Substitutions in a minibinder against a DsbA-family protein

A tryptophan lies between two closely spaced cysteines in the target, a predicted DsbA-family dithiol-disulfide isomerase from Paenibacillaceae. The surface considered here also takes in loops, a strand and a leucine-rich terminal helix. The structures and binding effects below were computed, so they are plausible guesses and not measurements.

Target sequence: MLIEVYHDLLCPWCRIGRRHLEIALREWQPLSGREAVVRYSPYLLHPDVPPEGLPFRSAMAARLGGRAALRRTLRHVTQDGQALGLTFRFDRIARLPSTRLAHQALLLTPVKDQAAFADELSRRYFEEGENIGELPIITEAGTAAGWNAQELLERLQHDDGRVELEAQLELGRRIGLDGVPLFIFEGQYALSGAYPHPELLLLLKRLGQLLR

Starting binder, 93 residues: MLEKILEKFGEELKKIITYNKDGSGKYTVDEEKAKEVAKEKLKEFEEMLKKADDEEERKVLEDLIEVLKDFFETSPVIILQLAMFIAMKYLNR

Folding the sequences together gives this model.
Amino acid sequence: MLIEVYHDLLCPWCRIGRRHLEIALREWQPLSGREAVVRYSPYLLHPDVPPEGLPFRSAMAARLGGRAALRRTLRHVTQDGQALGLTFRFDRIARLPSTRLAHQALLLTPVKDQAAFADELSRRYFEEGENIGELPIITEAGTAAGWNAQELLERLQHDDGRVELEAQLELGRRIGLDGVPLFIFEGQYALSGAYPHPELLLLLKRLGQLLR
Amino acid sequence: MLEKILEKFGEELKKIITYNKDGSGKYTVDEEKAKEVAKEKLKEFEEMLKKADDEEERKVLEDLIEVLKDFFETSPVIILQLAMFIAMKYLNR
């Protein structure tokens, strides 16, 4: 089964959605006797963020409609994450990053290794508060996906992946993508948002029957 | 006849499934209306399956019945969206 995931690495619901999908696939693959191929496609929640990033709290409060709305969102994300073994330390995050270079690195990564890379980038951002818009952070994270850090650094310094990033962002615009996470199953069934893994498992079972 | 029933079903589902504009990105559903639609359509499709001779018609009815039976075991949003997907796939065959 081919599953395309539209995501942004600074999106906490994307991290939660990936974990739910991972849990559902661990059960579904033995039950179905099939293998899932998961491909990550980029979306920029905040395309206006400059390369150096923005101060996290003021930028996010402005985008979410105030500090109270921000606190509610961060609380919900943290609680949902903890139930899944995901740690969120929003208190450690100083900068809202540009994710363009991280998406370029991800697009240069073999499909089979993209999940591990996305997980490590998300962990560094959400758990450690690292700025995932910075080349050293991205290249260090890439070792979780099998990259040689120096090789990845050289690729990104040559702006490798930029053309593919712009092409994928344009493709997202053509399909009317207006939020993430978005999951597209077999190029036919679209699911918007992060759903609990028992619900995803039922969907996988039914789609496996309907699309064969 | 089945095609008209499926068109009405799709229109009903579009009225009760709404995009959540609060930033979550999830669709939502009016659960009381969803229960009424699911029960009514499950019964209607089961009766139609008893009378159906056409292989394609029987298959789509079986798929819809199977999915709608899951309604009370899991997310109404995923179940109704999946039922709408099945109906639209048949209508566009």

The first variant was K26R, at a binder loop lysine that rested on target Y195. The predicted result was a gain, and the substitution was kept. Arginine spread across target G193, A194 and Y195, while the neighbouring backbone gained hydrogen bonds to target W13 and A194, suggesting a better-seated loop.

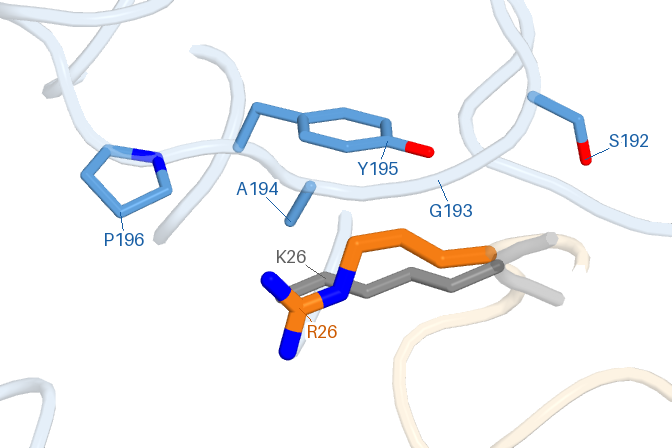
K26R beside target G193, A194 and Y195, with the old side chain gray, the new one orange and target residues blue. In every panel, a dashed line is a polar contact in that particular model; the discussion ignores those that don't recur across predictions.

K21R/F85E changed the binder lysine paired with target D178 and the phenylalanine lying against target Q188, Y189 and L211. This variant was expected to bind far less avidly than the best design so far. It could not be placed reliably. A carboxylate on a largely nonpolar patch seemed the likelier cause, though neither substitution was tested alone.

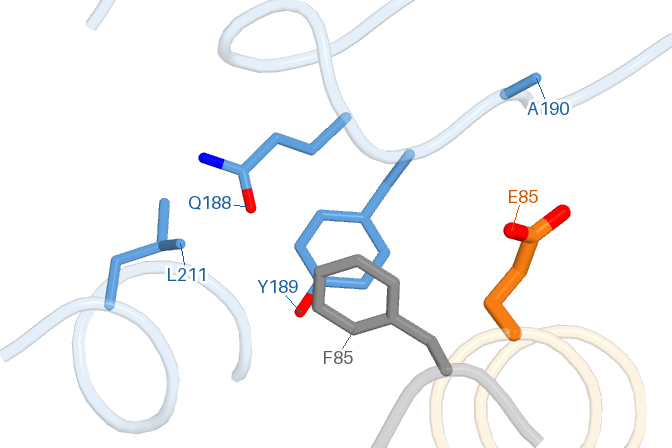
F85E with target Q188, Y189 and L211.

I78V/I86L altered two isoleucines in binder helix 4, the first touching target Y195, E199 and L203, the second L210. The pair made predicted binding much weaker. L86 still met L210, but V78 no longer reached E199, so valine may have been too short, although that small change hardly explained so large a loss.

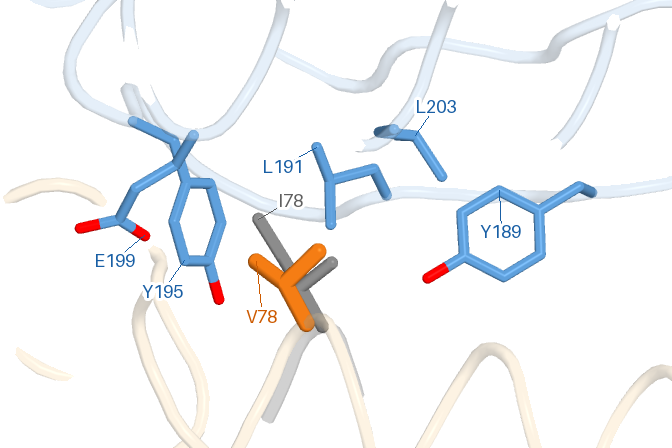
I78V with target Y195, E199 and L203.

V67I/D70I/T74I changed binder helix 3, where V67 touched target R206, D70 met L202 and formed a salt bridge with R206, and T74 touched E199 and L202. The set was predicted to be highly detrimental. No dependable binding arrangement emerged, perhaps because isoleucines offered nothing to the charges flanking L202.

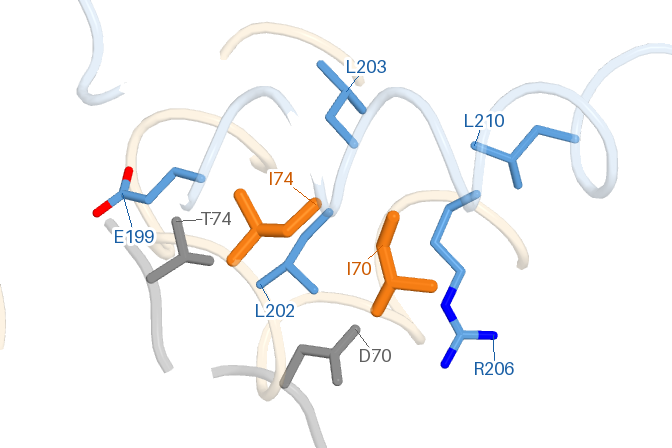
T74I and D70I with target E199, L202 and R206.

Next came G23E/S24A/I78L. The binder backbone at G23 and S24 bonded to target W13 and A194 respectively, and I78 touched Y195, E199 and L203. The predicted outcome was a gain of affinity, and all three were carried forward. E23 kept its backbone bond, lay against target W13 and H76, and hydrogen-bonded to target T73 and H76. A24 behaved like the serine, while L78 lost L203. The glutamate's added contacts offered one explanation, but its share was not isolated.

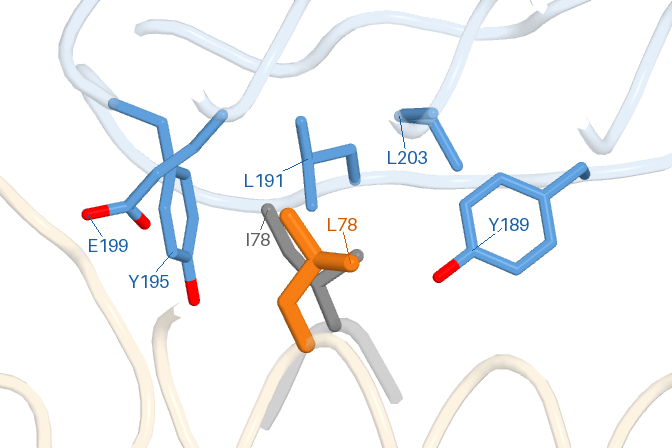
I78L with target Y195, E199 and L203.

A24I/D70G replaced the alanine that touched target W13 and bonded to A194, and the aspartate on L202 and R206. Here modelled binding fell sharply. I24 lost the backbone bond, neighbouring E23 let go of W13, and G70 made no lasting contact. Crowding in the loop and the missing salt bridge could both have contributed.

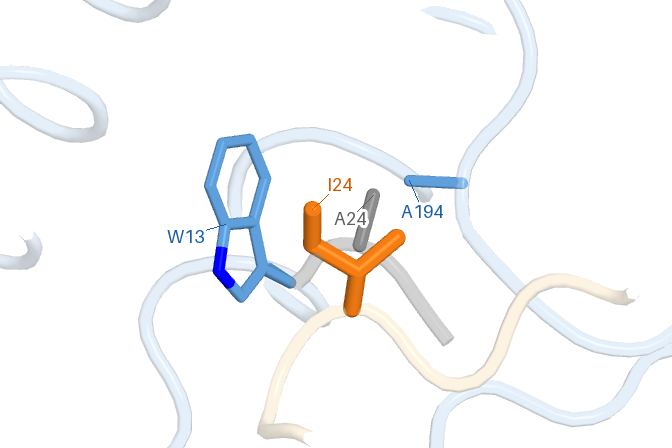
A24I with target W13 and A194.

E23P removed the binder glutamate that engaged target W13, T73 and H76. The prediction was essentially no change, and E23 stayed. Proline retained only the backbone bond to W13, suggesting that the glutamate side chain mattered little, or that proline's rigidity made up for it.

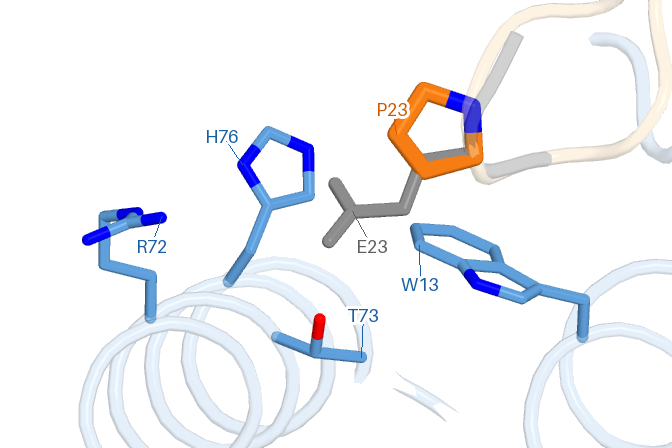
E23P with target W13, T73 and H76.

R26M replaced the arginine that lay along target G193 to Y195 and hydrogen-bonded to the A194 backbone. This binder was expected to hold far less avidly than the best design so far. Its position on the target became uncertain. Methionine is long but lacks arginine's charge and hydrogen-bond donors, so the guanidinium group probably mattered.

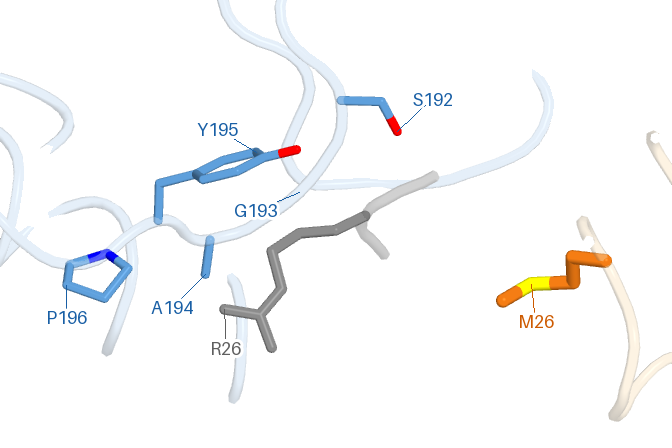
R26M laid onto the earlier design's pose, with target G193, A194 and Y195.

R26T/Y27N changed that same arginine and the binder tyrosine resting on target S192. Together they made computed binding much weaker. T26 still touched G193 to Y195 but lacked the bond to A194, while N27 traded S192 for a backbone bond to Y195. This again pointed to the arginine, though losing the ring may also have hurt.

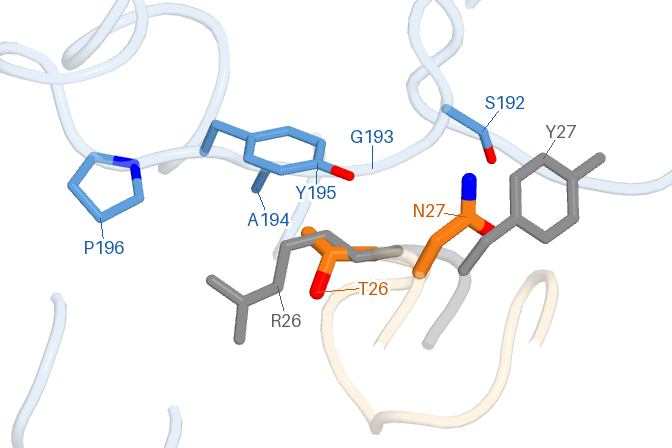
R26T and Y27N with target S192 to P196.

K21H/A24V/R26E altered three binder loop residues, with K21 bonded to target D178 and S192, A24 on W13 and A194, and R26 along G193 to Y195. The combination was predicted to be severely detrimental. No trustworthy pose remained, plausibly because the loop had lost positive charge near D178 along with its arginine hydrogen bond.

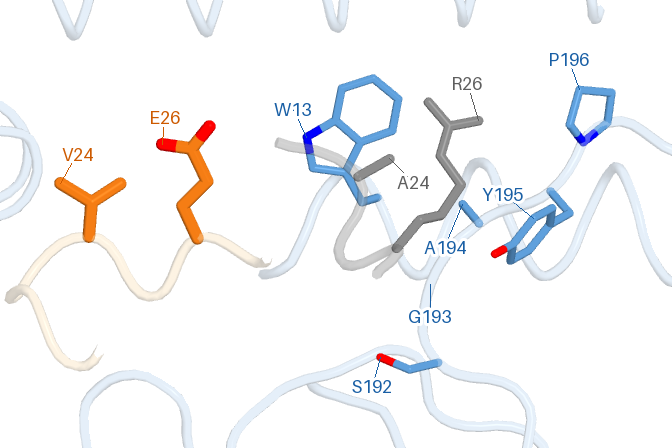
A24V and R26E laid onto the earlier design's pose, with target W13, A194 and Y195.

E23P/G25N changed the glutamate on target W13, T73 and H76, and a glycine whose backbone bonded to S192 and G193. The predicted outcome was a large loss of affinity. The binder shifted, bringing P23 to target L45 and V180, breaking the K21 salt bridge and leaving N25 without a stable partner. Since E23P alone had been neutral, G25N was the likely cause, perhaps because the loop needed glycine's small size or backbone freedom.

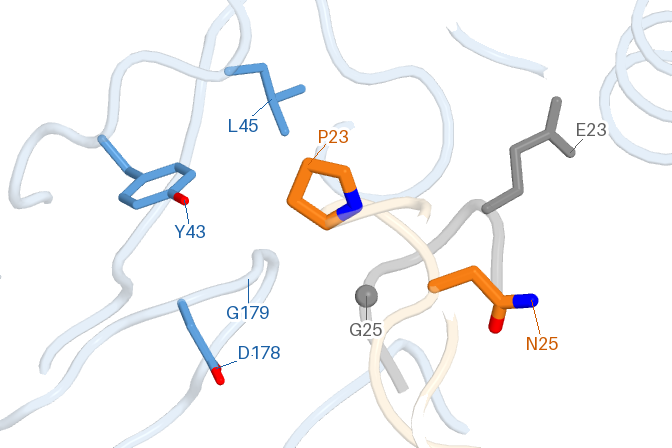
E23P and G25N with target L45, D178 and G179, the old binder laid onto the new pose.

E66D/F85N shortened the glutamate paired with target R206 and removed the ring on Q188, Y189 and L211. Here predicted binding dropped steeply. D66 kept the salt bridge but not the packing, and N85 touched Y189 and bonded to the A190 backbone while losing Q188 and L211. A hydrogen bond was apparently poor payment for the lost packing.

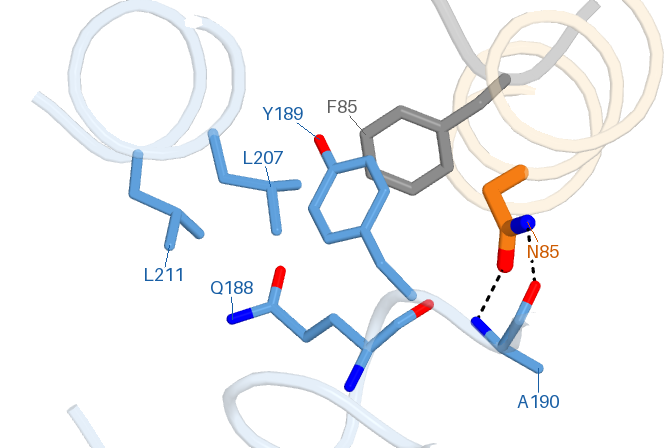
F85N with target Y189, A190 and L211.

G25Q/E66W replaced the glycine bonded to target S192 and G193 and the glutamate on R206. The computed verdict was a loss. Q25 reached A194 and Y195, and W66 spread over R206, Q209 and L210, but the salt bridges from binder positions 21 and 66 vanished, as did E23's hold on target W13. The new contacts seemingly could not offset these losses.

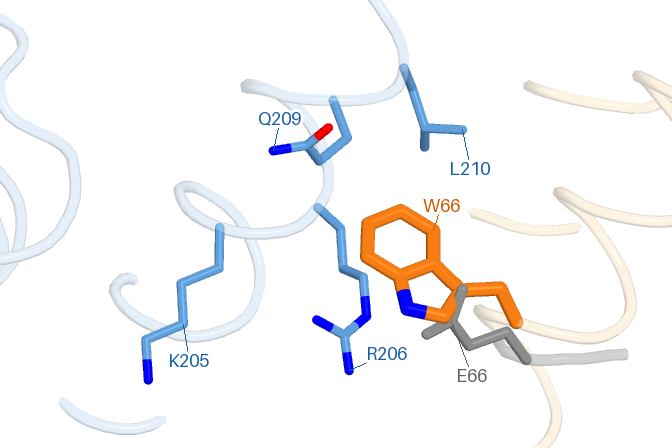
E66W with target R206, Q209 and L210.

E23P/A24S/S75G changed two loop residues lying on target W13 and a serine that only grazed Y195 and E199. The variant was expected to bind less avidly than the best design so far. P23 and S24 kept their backbone bonds, but binder G25 lost its bond to G193, R26 its bond to A194, and Y27 its contact with S192. The loop may have loosened, though no single substitution could be blamed.

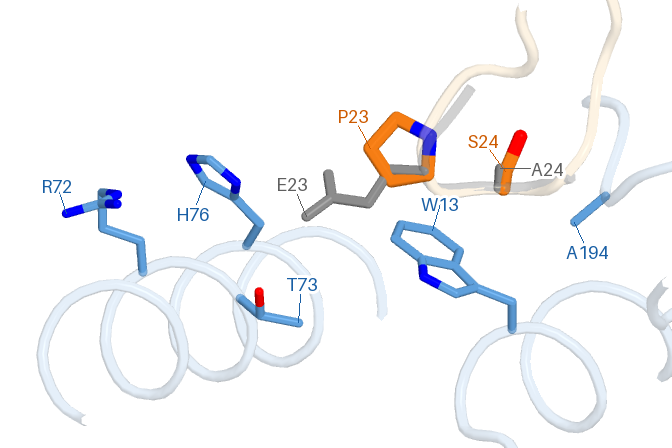
E23P and A24S with target W13, H76 and A194.

P76S/I79F changed two binder residues near the start of helix 4, neither in sustained contact with the target. The pair made predicted binding much stronger, and both were kept. S76 hydrogen-bonded to target E199, F79 covered L202 as binder T74 left it, and L78 gained L191. A hydroxyl beside a carboxylate and a ring against a leucine were both sensible matches, and either could have driven the gain.

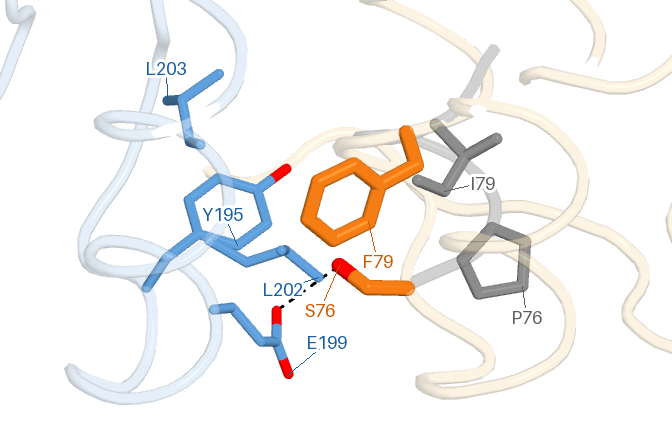
I79F and P76S with target E199 and L202.

Y27F/F79Y/L82N altered the rings on target S192 and L202 and a leucine nestled among Y189, L203, R206 and L210. On the updated binder, this was predicted to be very harmful. Both rings kept their partners, whereas N82 packed only against L203 and made a backbone bond to Y189. An amide in that nonpolar groove was the likeliest problem.

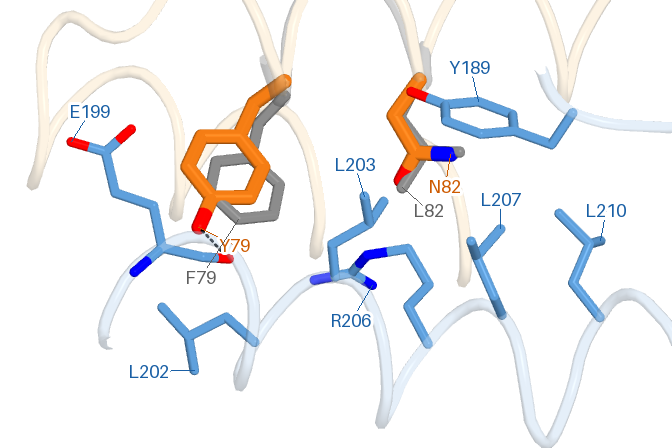
L82N and F79Y with target Y189, L202, L203 and L210.

D70M/F79V/L82S replaced the aspartate paired with target R206, the ring on L202 and the same groove leucine. The predicted outcome was a large fall in affinity. The binder moved, with M70 on target Y189 and L210, S82 at Y189 and A190, and V79 disengaged. Losing a salt bridge and two large hydrophobic side chains probably unseated the helices.

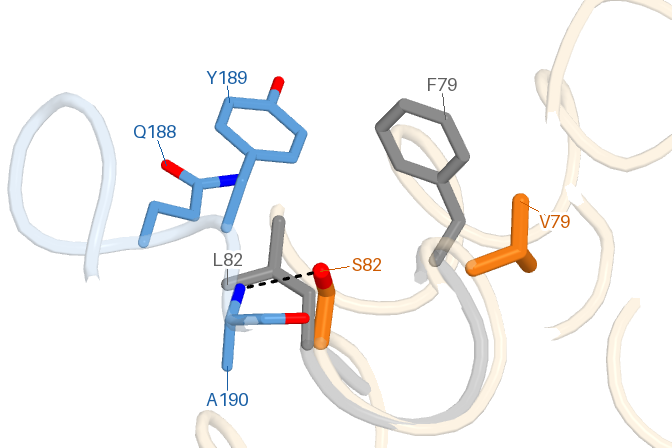
L82S and F79V with target Q188, Y189 and A190, the old binder laid onto the new pose.

G25S/L82M/K89T changed the glycine bonded to target S192, the groove leucine, and a lysine bonded to the L210 backbone. Here the substitutions lowered modelled binding. M82 stayed in the groove, exchanging Y189 for L207, but S25 and T89 had no lasting contacts, and binder K21 lost D178 and S192. The disturbed loop resembled that of other variants lacking G25, making G25S a reasonable suspect.

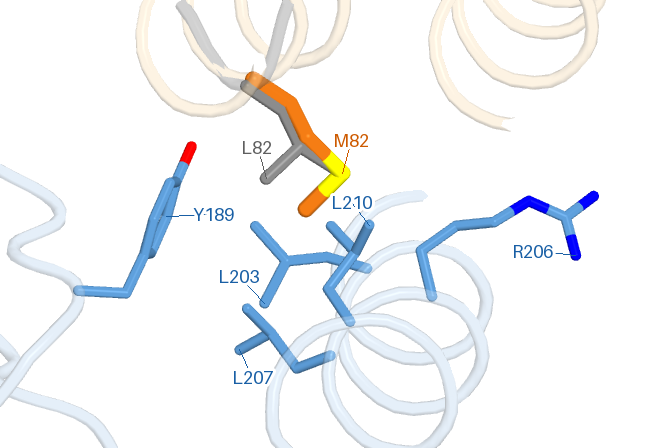
L82M with target Y189, L203, L207 and L210.

The best design overall carried G23E/S24A/K26R/P76S/I78L/I79F. It was predicted to bind far better than the starting binder, and its interface was modelled with confidence.

Final sequence: MLEKILEKFGEELKKIITYNKDEAGRYTVDEEKAKEVAKEKLKEFEEMLKKADDEEERKVLEDLIEVLKDFFETSSVLFLQLAMFIAMKYLNR

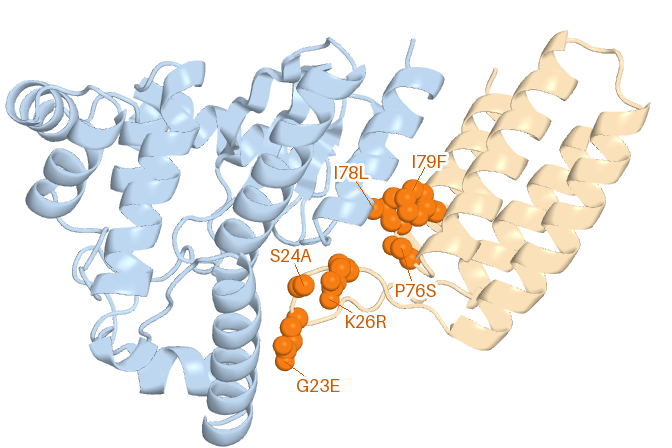
The final complex, with the target pale blue, the binder pale orange and side chains that differ from the start as orange spheres.

Taken together, the predictions favored a binder with two grips. One was a loop fitted against target W13 and S192 to Y195, with lysine at 21 for target D178, a small residue at 24, glycine at 25 and arginine at 26. Position 23 accepted glutamate or proline. The case for arginine rested on single substitutions, whereas most other preferences were inferred from combinations.

The other grip was helical. The predictions favored substantial hydrophobic side chains at binder 78, 79, 82, 85 and 86, covering target Y189, Y195 and the leucines from L202 to L211. Around these sat serine at 76 for target E199, and acidic residues at 66 and 70 for target R206. They argued against adding bulk at 24 or 25, replacing R26, removing the acids facing R206, or putting small or polar side chains at 82 and 85.